The target is an FxLYD domain-containing protein from Nitrosotalea, a genus of ammonia-oxidizing archaea. The sequence used here may be just one domain of a longer protein. The binder is an antibody Fv, a heavy and a light variable domain, and we follow it through a series of swaps, each made on the best design so far. Every structure and every binding result below is computed; none has been measured in a lab.

Target sequence: MPTFSFSNMTCTEGVGNVLLTGQFNNNDTFYSVIFLKMLIQDKNGNDLATGYGNISDIKPHESKIFHAITRFSGSFSSCTVQVDNVIPK

Starting binder, heavy then light: VH: EVQLVESGGGLVQPGGSLRLSCAASGFSIDDLSMHWVRQAPGKGLEWVASILPLAGATYYADSVKGRFTISADTSKNTAYLQMNSLRAEDTAVYYCARFPPPGMPGDPSYWGQGTLVTVSS VL: DIQMTQSPSSLSASVGDRVTITCRASQSIGGYLAWYQQKPGKAPKLLIYSASTLQSGVPSRFSGSRSGTDFTLTISSLQPEDFATYYCQQQMIYSPRTFGQGTKVEIK

Predicted starting complex, target first:
């Protein structure tokens, strides 16, 4: 079972930004903060933009809805997220 | 020019309700977060609530959870704070503000001029 | 939760003095910190964002710096209009405790 997993992710375009909404699943210890790094890429896999989000006070075996955002205008092909850093409780 | 204008403050009894409005101009509220920050007389700044209008995601300080509701009407470019079950310690000037998204340098912060809420018998 | 500890809570200074105000973050926030000036009856005014970037229209006597989780606002030569209360705000995460408690700078 992965330490952290993501599910139900959706990217939505706003004015000059992209919002990523998803579900984060914690299969590890209690964390005060999970820092997220979001990535926007074109169809050729080139990085277009980097975004950020976080999750606070997430208990073992808890799932939370999270949001990440990046400043971006234009066309993109993929919108992904990964854990960047953590702060234990 | 970016402008935030709060309204709806006033005198209310403990246990009462009040709805604050924050009308924004010079930017669209649906692409960034909006915030309410309060300041009790002679005290410091206290974050109250935030909304990501594009997603409808909301965040609250523990002191107001279950009593206050932040919302947005993107068609009116306006954010709201519904305050219920008001207490004397909720007495403050309430500012709406726009802060940069987390981890995104280069964006200035903007503040309204504030609206006073007084909760008194 | 990230907490900001600001010091001192108040200080007295004369026009022309060099003034230094500090904030410490309870956890890493990178350089995502803003400094505000607030005068009585007014909303906070942004001075510095991203720890050290001066906001447009702010005099160059204001500067910001970072060392790890310690952040400093410096006024190189205090002017009469600088007597105010100053706040730091972390901008790394959405958090209930984003602001320091404030530093009141008073005329000596």
């Amino acid at each position: 079972m992965p330490t952290f997993s993501f599910s139900n992710m959706t990217c939505t375009e706003g004015v000059g930004n992209v919002l990523l909404t998803g579900q984060f699943n914690n299969n590890d210890t209690f964390y005060s903060v999970i820092f997220l790094k979001m990535l926007i890429q074109d169809k050729n896999g080139n990085d277009l933009a980097t975004g950020y989000g976080n999750i606070s006070d997430i208990k073992p075996h808890e799932s939370k809805i999270f949001h990440a955002i990046t400043r971006f205008s234009g066309s993109f092909s993929s919108c992904t997220v990964q854990v960047d850093n953590v702060i234990p409780k | 020019e970016v402008q935030l204008v709060e309204s709806g403050g006033g005198l209310v009894q403990p246990g009462g309700s009040l709805r604050l409005s924050c009308a924004a101009s010079g930017f669209s509220i649906d692409d960034l977060s909006m915030h309410w920050v309060r300041q009790a007389p002679g005290k410091g700044l206290e974050w109250v609530a935030s909304i990501l209008p594009l997603a409808g995601a909301t965040y609250y300080a523990d002191s107001v959870k279950g009593r206050f509701t932040i919302s947005a009407d993107t068609s009116k470019n306006t954010a709201y704070l519904q305050m219920n079950s008001l207490r004397a310690e909720d007495t403050a000037v309430y500012y709406c503000a726009r802060f940069p998204p987390p981890g995104m340098p280069g964006d200035p912060s903007y503040w309204g001029q504030g609206t006073l809420v007084t909760v008194s018998s | 939760d990230i907490q900001m500890t600001q010091s001192p809570s108040s200080l007295s200074a004369s026009v022309g003095d060099r003034v230094t105000i500090t904030c410490r973050a309870s956890q890493s926030i990178g350089g995502y910190l803003a400094w505000y000036q607030q005068k009585p009856g007014k909303a906070p005014k942004l001075l510095i964002y991203s720890a050290s970037t001066l906001q447009s229209g702010v005099p160059s006597r204001f500067s910001g710096s970072r060392s790890g989780t310690d952040f400093t606002l410096t006024i190189s030569s205090l002017q009469p209009e600088d007597f105010a209360t100053y706040y730091c705000q972390q901008q790394m995460i959405y958090s209930p405790r984003t602001f320091g408690q404030g530093t009141k700078v008073e005329i000596k």

Residues are numbered straight along each chain. The site on the target is mostly strand surface, with a loop around G14 and V15 at one edge. It mixes greasy residues (L19, V33, F35, I69, I87) with polar or charged ones (N17, N54, H67, R71). In the starting model, the heavy chain covers the first group of strands: L52 and L54 sit on H67, G14 and L19, P101 touches I69, and D107 forms a salt bridge with R71. The light chain places M92 and I93 against V33, F35 and N54, and Q27 against I87.

## Step 1: heavy L54 to K

This step swaps L to K at heavy position 54, in CDR-H2. Owing to this swap, the complex is predicted to weaken by a large margin, so the starting design stays the best so far. The old leucine packs against target G14 and L19. The model offers no trustworthy placement for the lysine, so its new contacts can't be read. A likely reason is that a charged side chain is a poor replacement for a greasy one beside L19.

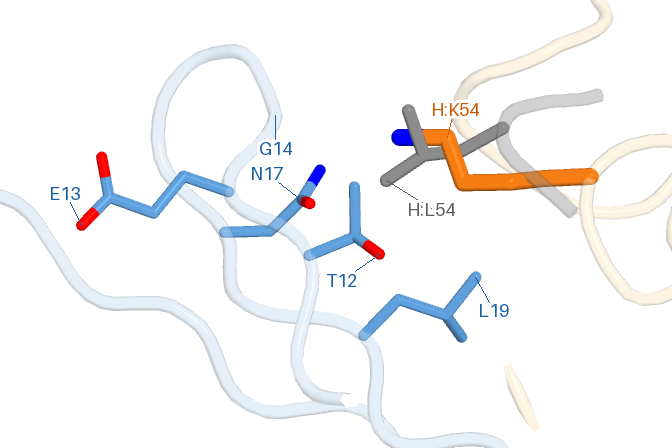
Heavy L54K, with the old side chain in gray, the new one in orange and target residues, including G14 and L19, in blue. In every panel, a dashed line is a polar contact in that particular model; only those that persist from model to model count as bonds in the text.

## Step 2: heavy L32 to N, L52 to F, L54 to F

Three heavy-chain swaps arrive together: L to N at 32, L to F at 52 and L to F at 54. The triple swap in the binder is predicted to weaken binding to the target, again by a large margin, and it is not kept. Before it, L52 rests on H67, L54 on G14 and L19, and L32 makes only slight contact with R71. None of the new side chains is placed reliably. The two phenylalanines are still greasy but bulkier, so crowding may be part of the trouble, though no single swap can be blamed.

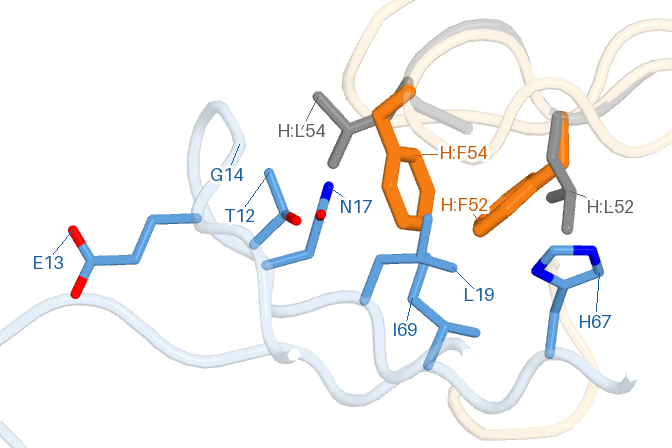
Heavy L52F and L54F laid onto the earlier design's pose, near target G14, L19 and H67.

## Step 3: heavy L32 to Q, P101 to L, D107 to A

The next set is L to Q at heavy 32, P to L at heavy 101 and D to A at heavy 107. Together these swaps likely disfavor complex formation, and the best design so far is unchanged. P101 had been packing on I69, and D107 had been paired with R71. The model is again unsure where the new residues go. Alanine carries no charge, so it cannot keep the salt bridge with R71; that loss may contribute, but the three swaps are not separated.

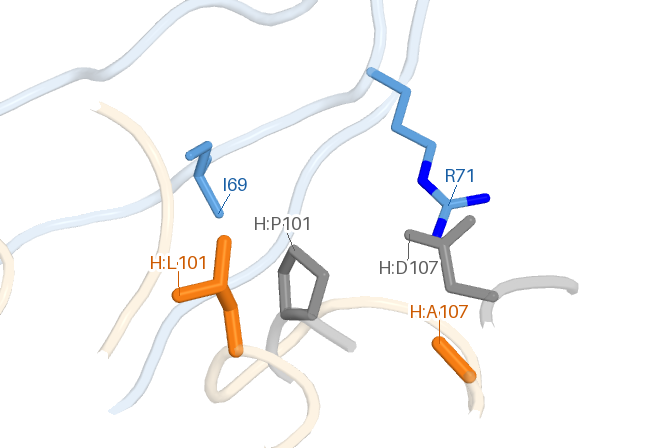
Heavy P101L and D107A, with target I69 and R71.

## Step 4: heavy G103 to N

Here G becomes N at heavy position 103, in CDR-H3. In terms of binding the target, the swap presumably makes the binder about on par with the best design so far, so it is not carried forward. The glycine only grazes target Y52, while the asparagine packs against it. Elsewhere, light I93 loses its packing on V33. One contact gained and one lost may simply offset each other.

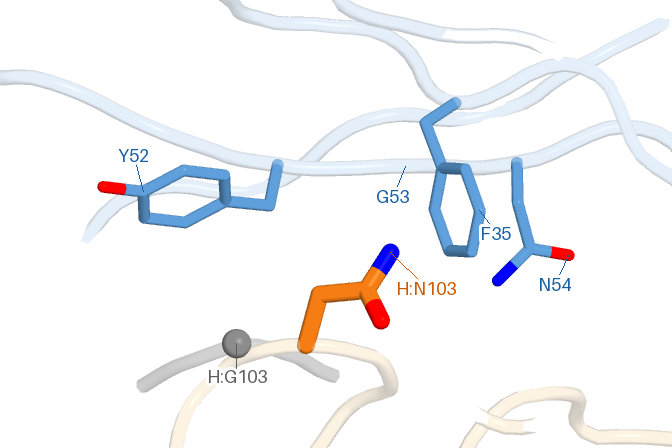
Heavy G103N beside target Y52, G53 and N54.

## Step 5: light Y94 to D

This step swaps Y to D at light position 94, in CDR-L3. In the presence of D94, binding to the target appears enhanced in the model, and this becomes the best design so far. The tyrosine had only a slight contact with N54. The aspartate reaches H67 instead, packing on it and hydrogen-bonding to both its side chain and its backbone. Heavy Y59 also gains a hydrogen bond to H67, while a few greasy contacts disappear, including heavy A55 on L19. An acid is a natural hydrogen-bonding partner for a histidine, which probably helps.

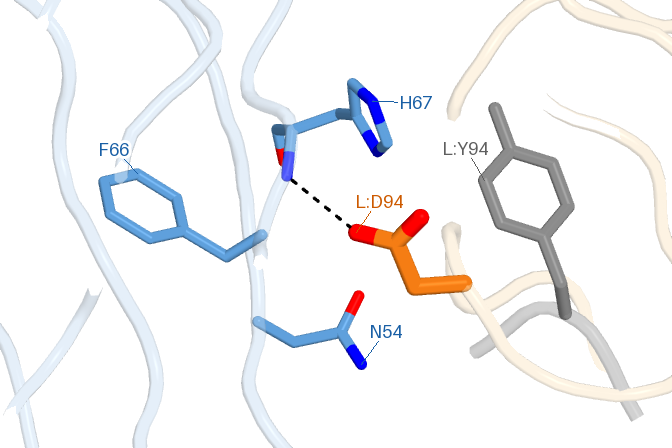
Light Y94D, with the old binder laid onto the new pose, near target N54, F66 and H67.

## Step 6: heavy L52 to D

Now L becomes D at heavy position 52. The L52D variant is a predicted drop: it is expected to bind the target worse, and the design with light D94 stays in place. L52 packs on H67, whereas D52 only brushes L19. The hydrogen bond from heavy Y59 to H67 goes too, and new packing of heavy D31 on N17 does not make up for it. The acid that seems to suit H67 from light 94 finds no such contact from here, perhaps because this spot calls for a greasy side chain.

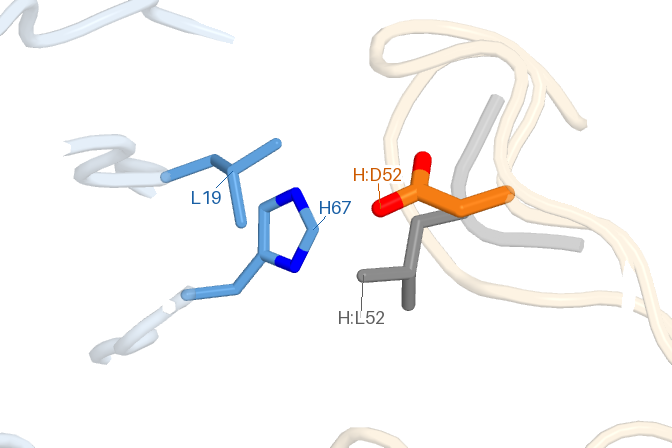
Heavy L52D, with target L19 and H67.

## Step 7: light S28 to M

The swap is S to M at light position 28, in CDR-L1. Owing to it, the complex is predicted to hold about as well as before, with no clear gain, so S28 stays. Both residues pack on target I87. Light D94 picks up packing on F66, and heavy M104 loses its contact with I69. Methionine is larger and greasier, but the contact with I87 was already there, which may be why little changes.

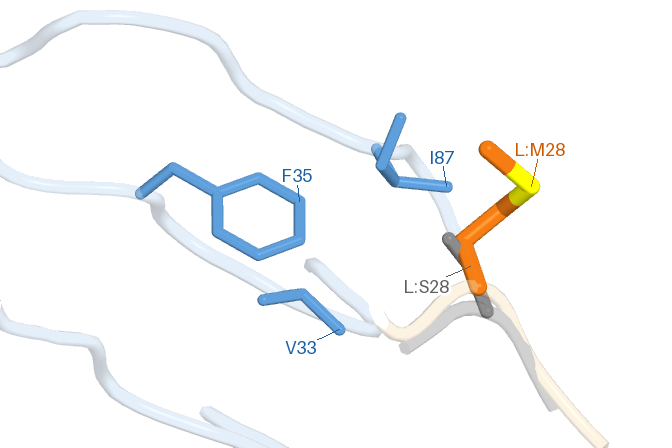
Light S28M, with target V33, F35 and I87.

## Step 8: heavy P102 to Y

P becomes Y at heavy position 102, in CDR-H3. This swap in the binder is predicted to strengthen binding to the target by a large margin, and it is carried forward. The proline packs on Y52 alone. The tyrosine packs on Y52 and G53 and hydrogen-bonds to both the side chain and the backbone of N54. Light Q27 and S95 gain hydrogen bonds to S32 and N54, while light I93 loses its own to N54. Tyrosine offers a broad aromatic ring plus a polar hydroxyl, a plausible match for a patch that is both aromatic and polar.

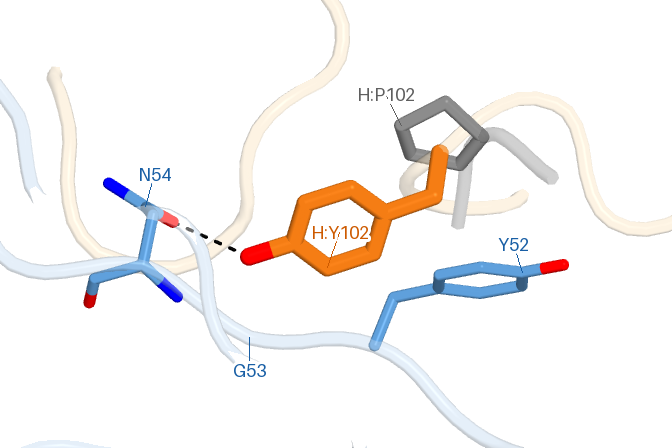
Heavy P102Y, with target Y52, G53 and N54.

## Step 9: heavy M104 to F, light Q27 to H, light M92 to F

Three swaps come together: M to F at heavy 104, Q to H at light 27 and M to F at light 92. The set likely disfavors complex formation, so none is kept. Yet many contacts grow. F104 spreads over Y52, I69, T70 and R71, H27 hydrogen-bonds to D57, and F92 adds V33 to its packing on F35 and N54. Against that, Y102 loses its hydrogen bonds to N54. The contacts don't settle why the result is worse.

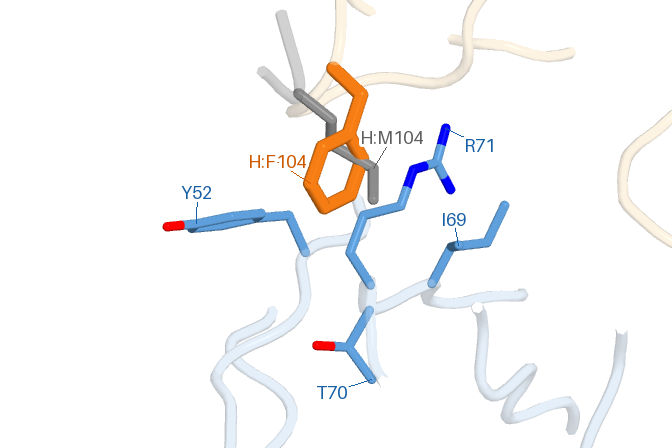
Heavy M104F, with target Y52, I69, T70 and R71.

## Step 10: light M92 to F

One of those swaps is now tried alone: M to F at light 92, in CDR-L3. In terms of binding the target, it presumably makes the binder far inferior to the best design so far, and M92 remains. The phenylalanine packs on V33 and F35, and its backbone hydrogen-bonds to N54, though the packing on N54 is gone. Farther away, heavy L54 loses G14 and heavy Y59 loses its hydrogen bond to H67. Those distant losses may outweigh the local gain.

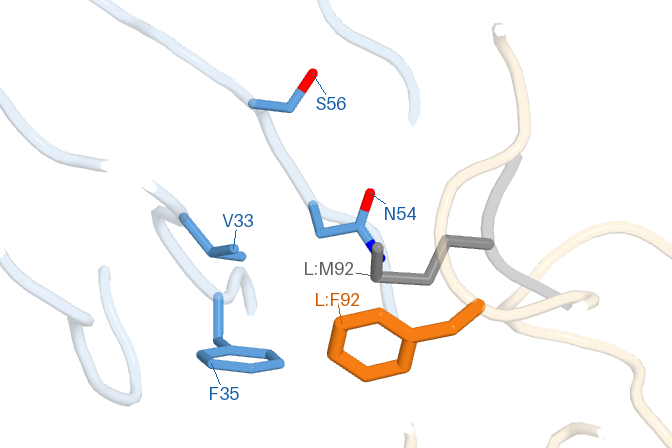
Light M92F, with target V33, F35 and N54.

## Step 11: heavy Y102 to D

This step returns to heavy position 102, swapping Y to D. In the presence of D102, binding to the target appears diminished in the model, and Y102 stays. The aspartate still packs on Y52 and its backbone hydrogen-bonds there, but the packing on G53 and both hydrogen bonds to N54 are gone. Light Q27 and S95 lose their hydrogen bonds as well. Aspartate is smaller and has no aromatic ring, so it probably covers this patch less well.

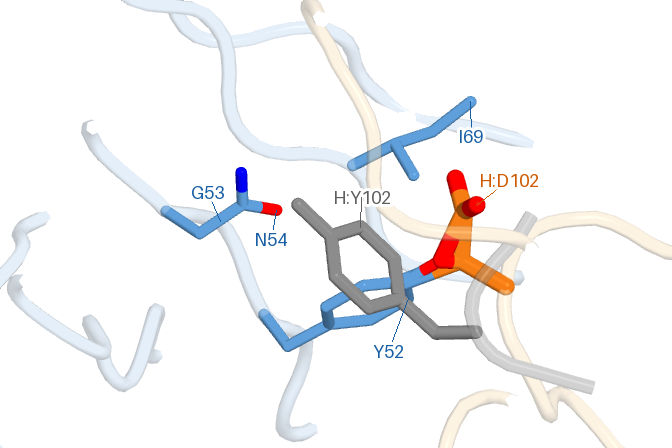
Heavy Y102D, with target Y52, G53 and N54.

## Step 12: heavy L32 to Y

L becomes Y at heavy position 32, in CDR-H1. The L32Y variant is another predicted drop, expected to bind the target much worse, so L32 stays. The leucine packs on I69; the tyrosine merely skims R71. Heavy D31 gains hydrogen bonds to the backbone of V15 and G16, but Y59 loses its bond to H67 and Y102 loses the one to the backbone of N54. The bulkier, more polar tyrosine may not fit beside I69 as the leucine does.

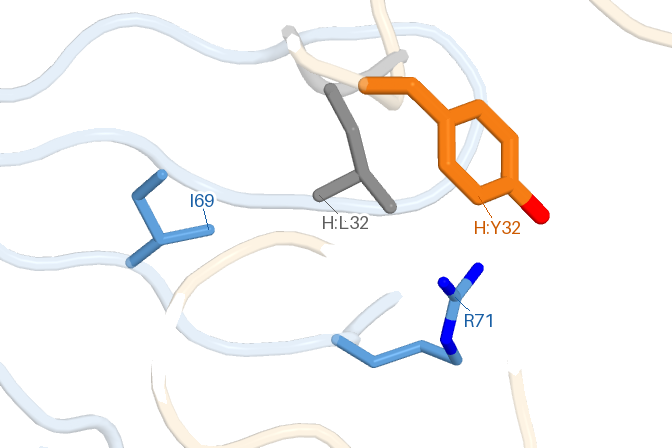
Heavy L32Y, with target I69 and R71.

## Step 13: heavy P105 to Q

The swap is P to Q at heavy position 105. Owing to it, the complex is predicted to weaken by a large margin, and P105 is retained. This residue hardly meets the target: the proline lightly touches R71, and the glutamine has no lasting contact. Other changes are scattered, such as Y102 losing G53. Direct contacts explain little here; proline is unusually rigid, so the shape of the loop may matter.

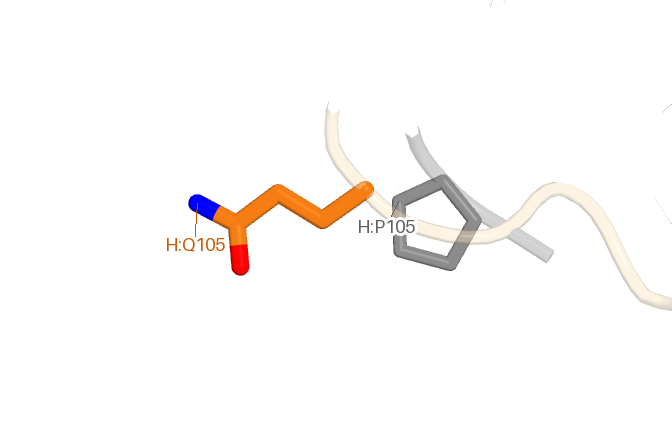
Heavy P105Q, with no target residue close enough to be drawn.

## Step 14: heavy P101 to I, light Q27 to H, light M92 to F

Two familiar light-chain swaps, Q to H at 27 and M to F at 92, now join P to I at heavy 101. The combination is predicted to strengthen binding to the target, and all three swaps are carried forward. I101 packs on I69, which P101 barely reached. H27 packs on S32, V33 and D57 and hydrogen-bonds to D57, while F92 covers V33, F35 and N54. Y102 gives up its hydrogen bonds to N54, so those are evidently not indispensable in this setting. Better greasy cover may help, but the credit belongs to the set, since F92 alone fared badly.

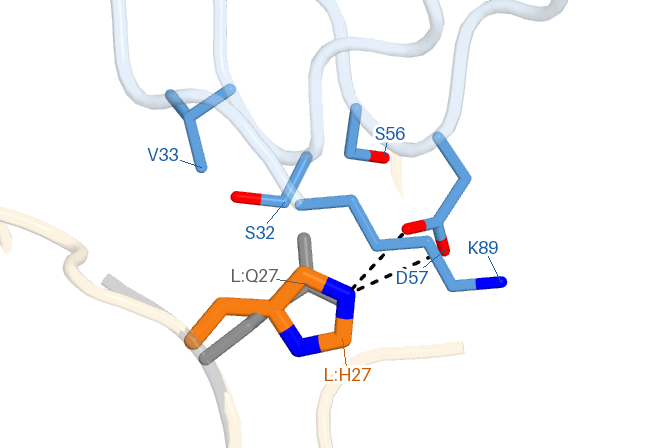
Light Q27H, with target S32, V33 and D57.

## Step 15: heavy Y59 to I

Finally, Y becomes I at heavy position 59, in CDR-H2. The swap likely disfavors complex formation, and strongly so; Y59 is kept. The tyrosine hydrogen-bonds to H67, while the isoleucine has no stable contact with the target. Light H27 also loses V33 and D57. Isoleucine's side chain cannot hydrogen-bond, which probably accounts for part of the drop.

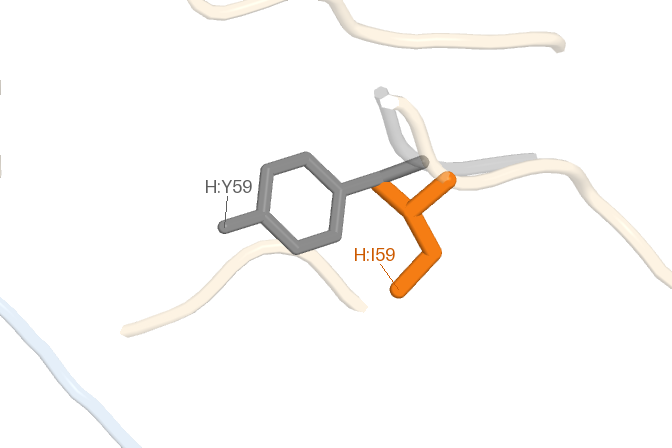
Heavy Y59I, with the old binder laid onto the new pose and no target residue close enough to be drawn.

## The final design

The best design overall is the one from step 14. It carries heavy P101I and P102Y with light Q27H, M92F and Y94D, and it is predicted to bind far better than the starting design.

Final binder, heavy then light: VH: EVQLVESGGGLVQPGGSLRLSCAASGFSIDDLSMHWVRQAPGKGLEWVASILPLAGATYYADSVKGRFTISADTSKNTAYLQMNSLRAEDTAVYYCARFPIYGMPGDPSYWGQGTLVTVSS VL: DIQMTQSPSSLSASVGDRVTITCRASHSIGGYLAWYQQKPGKAPKLLIYSASTLQSGVPSRFSGSRSGTDFTLTISSLQPEDFATYYCQQQFIDSPRTFGQGTKVEIK

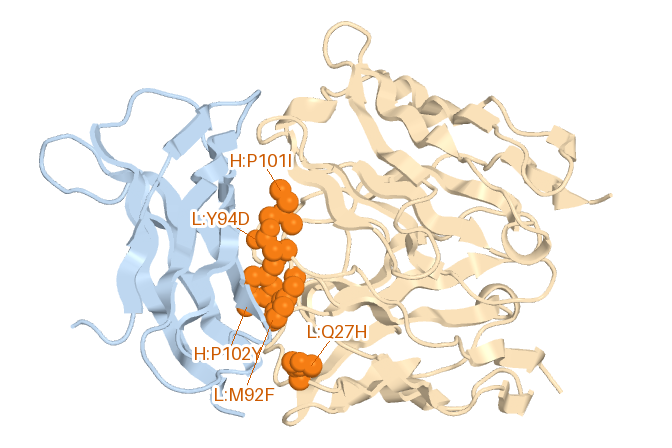
The whole final complex, target in pale blue and binder in pale orange, with the side chains that differ from the start as orange spheres.

## What this target wants from a binder

The predictions favor a greasy heavy-chain edge. Position 54 wants leucine against G14 and L19, and lysine there is heavily penalized. Position 52 also favors leucine, on H67, over aspartate. Phenylalanine at both positions did badly too, but only in a set. Leucine at 32 beats tyrosine, and the polar N and Q fared no better within their sets.

H67 is the polar anchor. The predictions favor aspartate at light 94 and a hydrogen-bonding tyrosine at heavy 59. Near Y52 and N54, heavy 102 favors tyrosine over both proline and aspartate. An acid at heavy 107 looks sensible opposite R71, though its removal was only tested alongside other swaps.

Heavy I101, light H27 and light F92 are best treated as a package. F92 is predicted to hurt by itself, and the other two were never tested alone. Heavy P105 is worth leaving in place despite its scant contact. Heavy 103 and light 28 seem tolerant of the one swap tried at each. The broader caution is that a new contact is no guarantee of a better predicted binder: several swaps gained contacts nearby and still lost ground.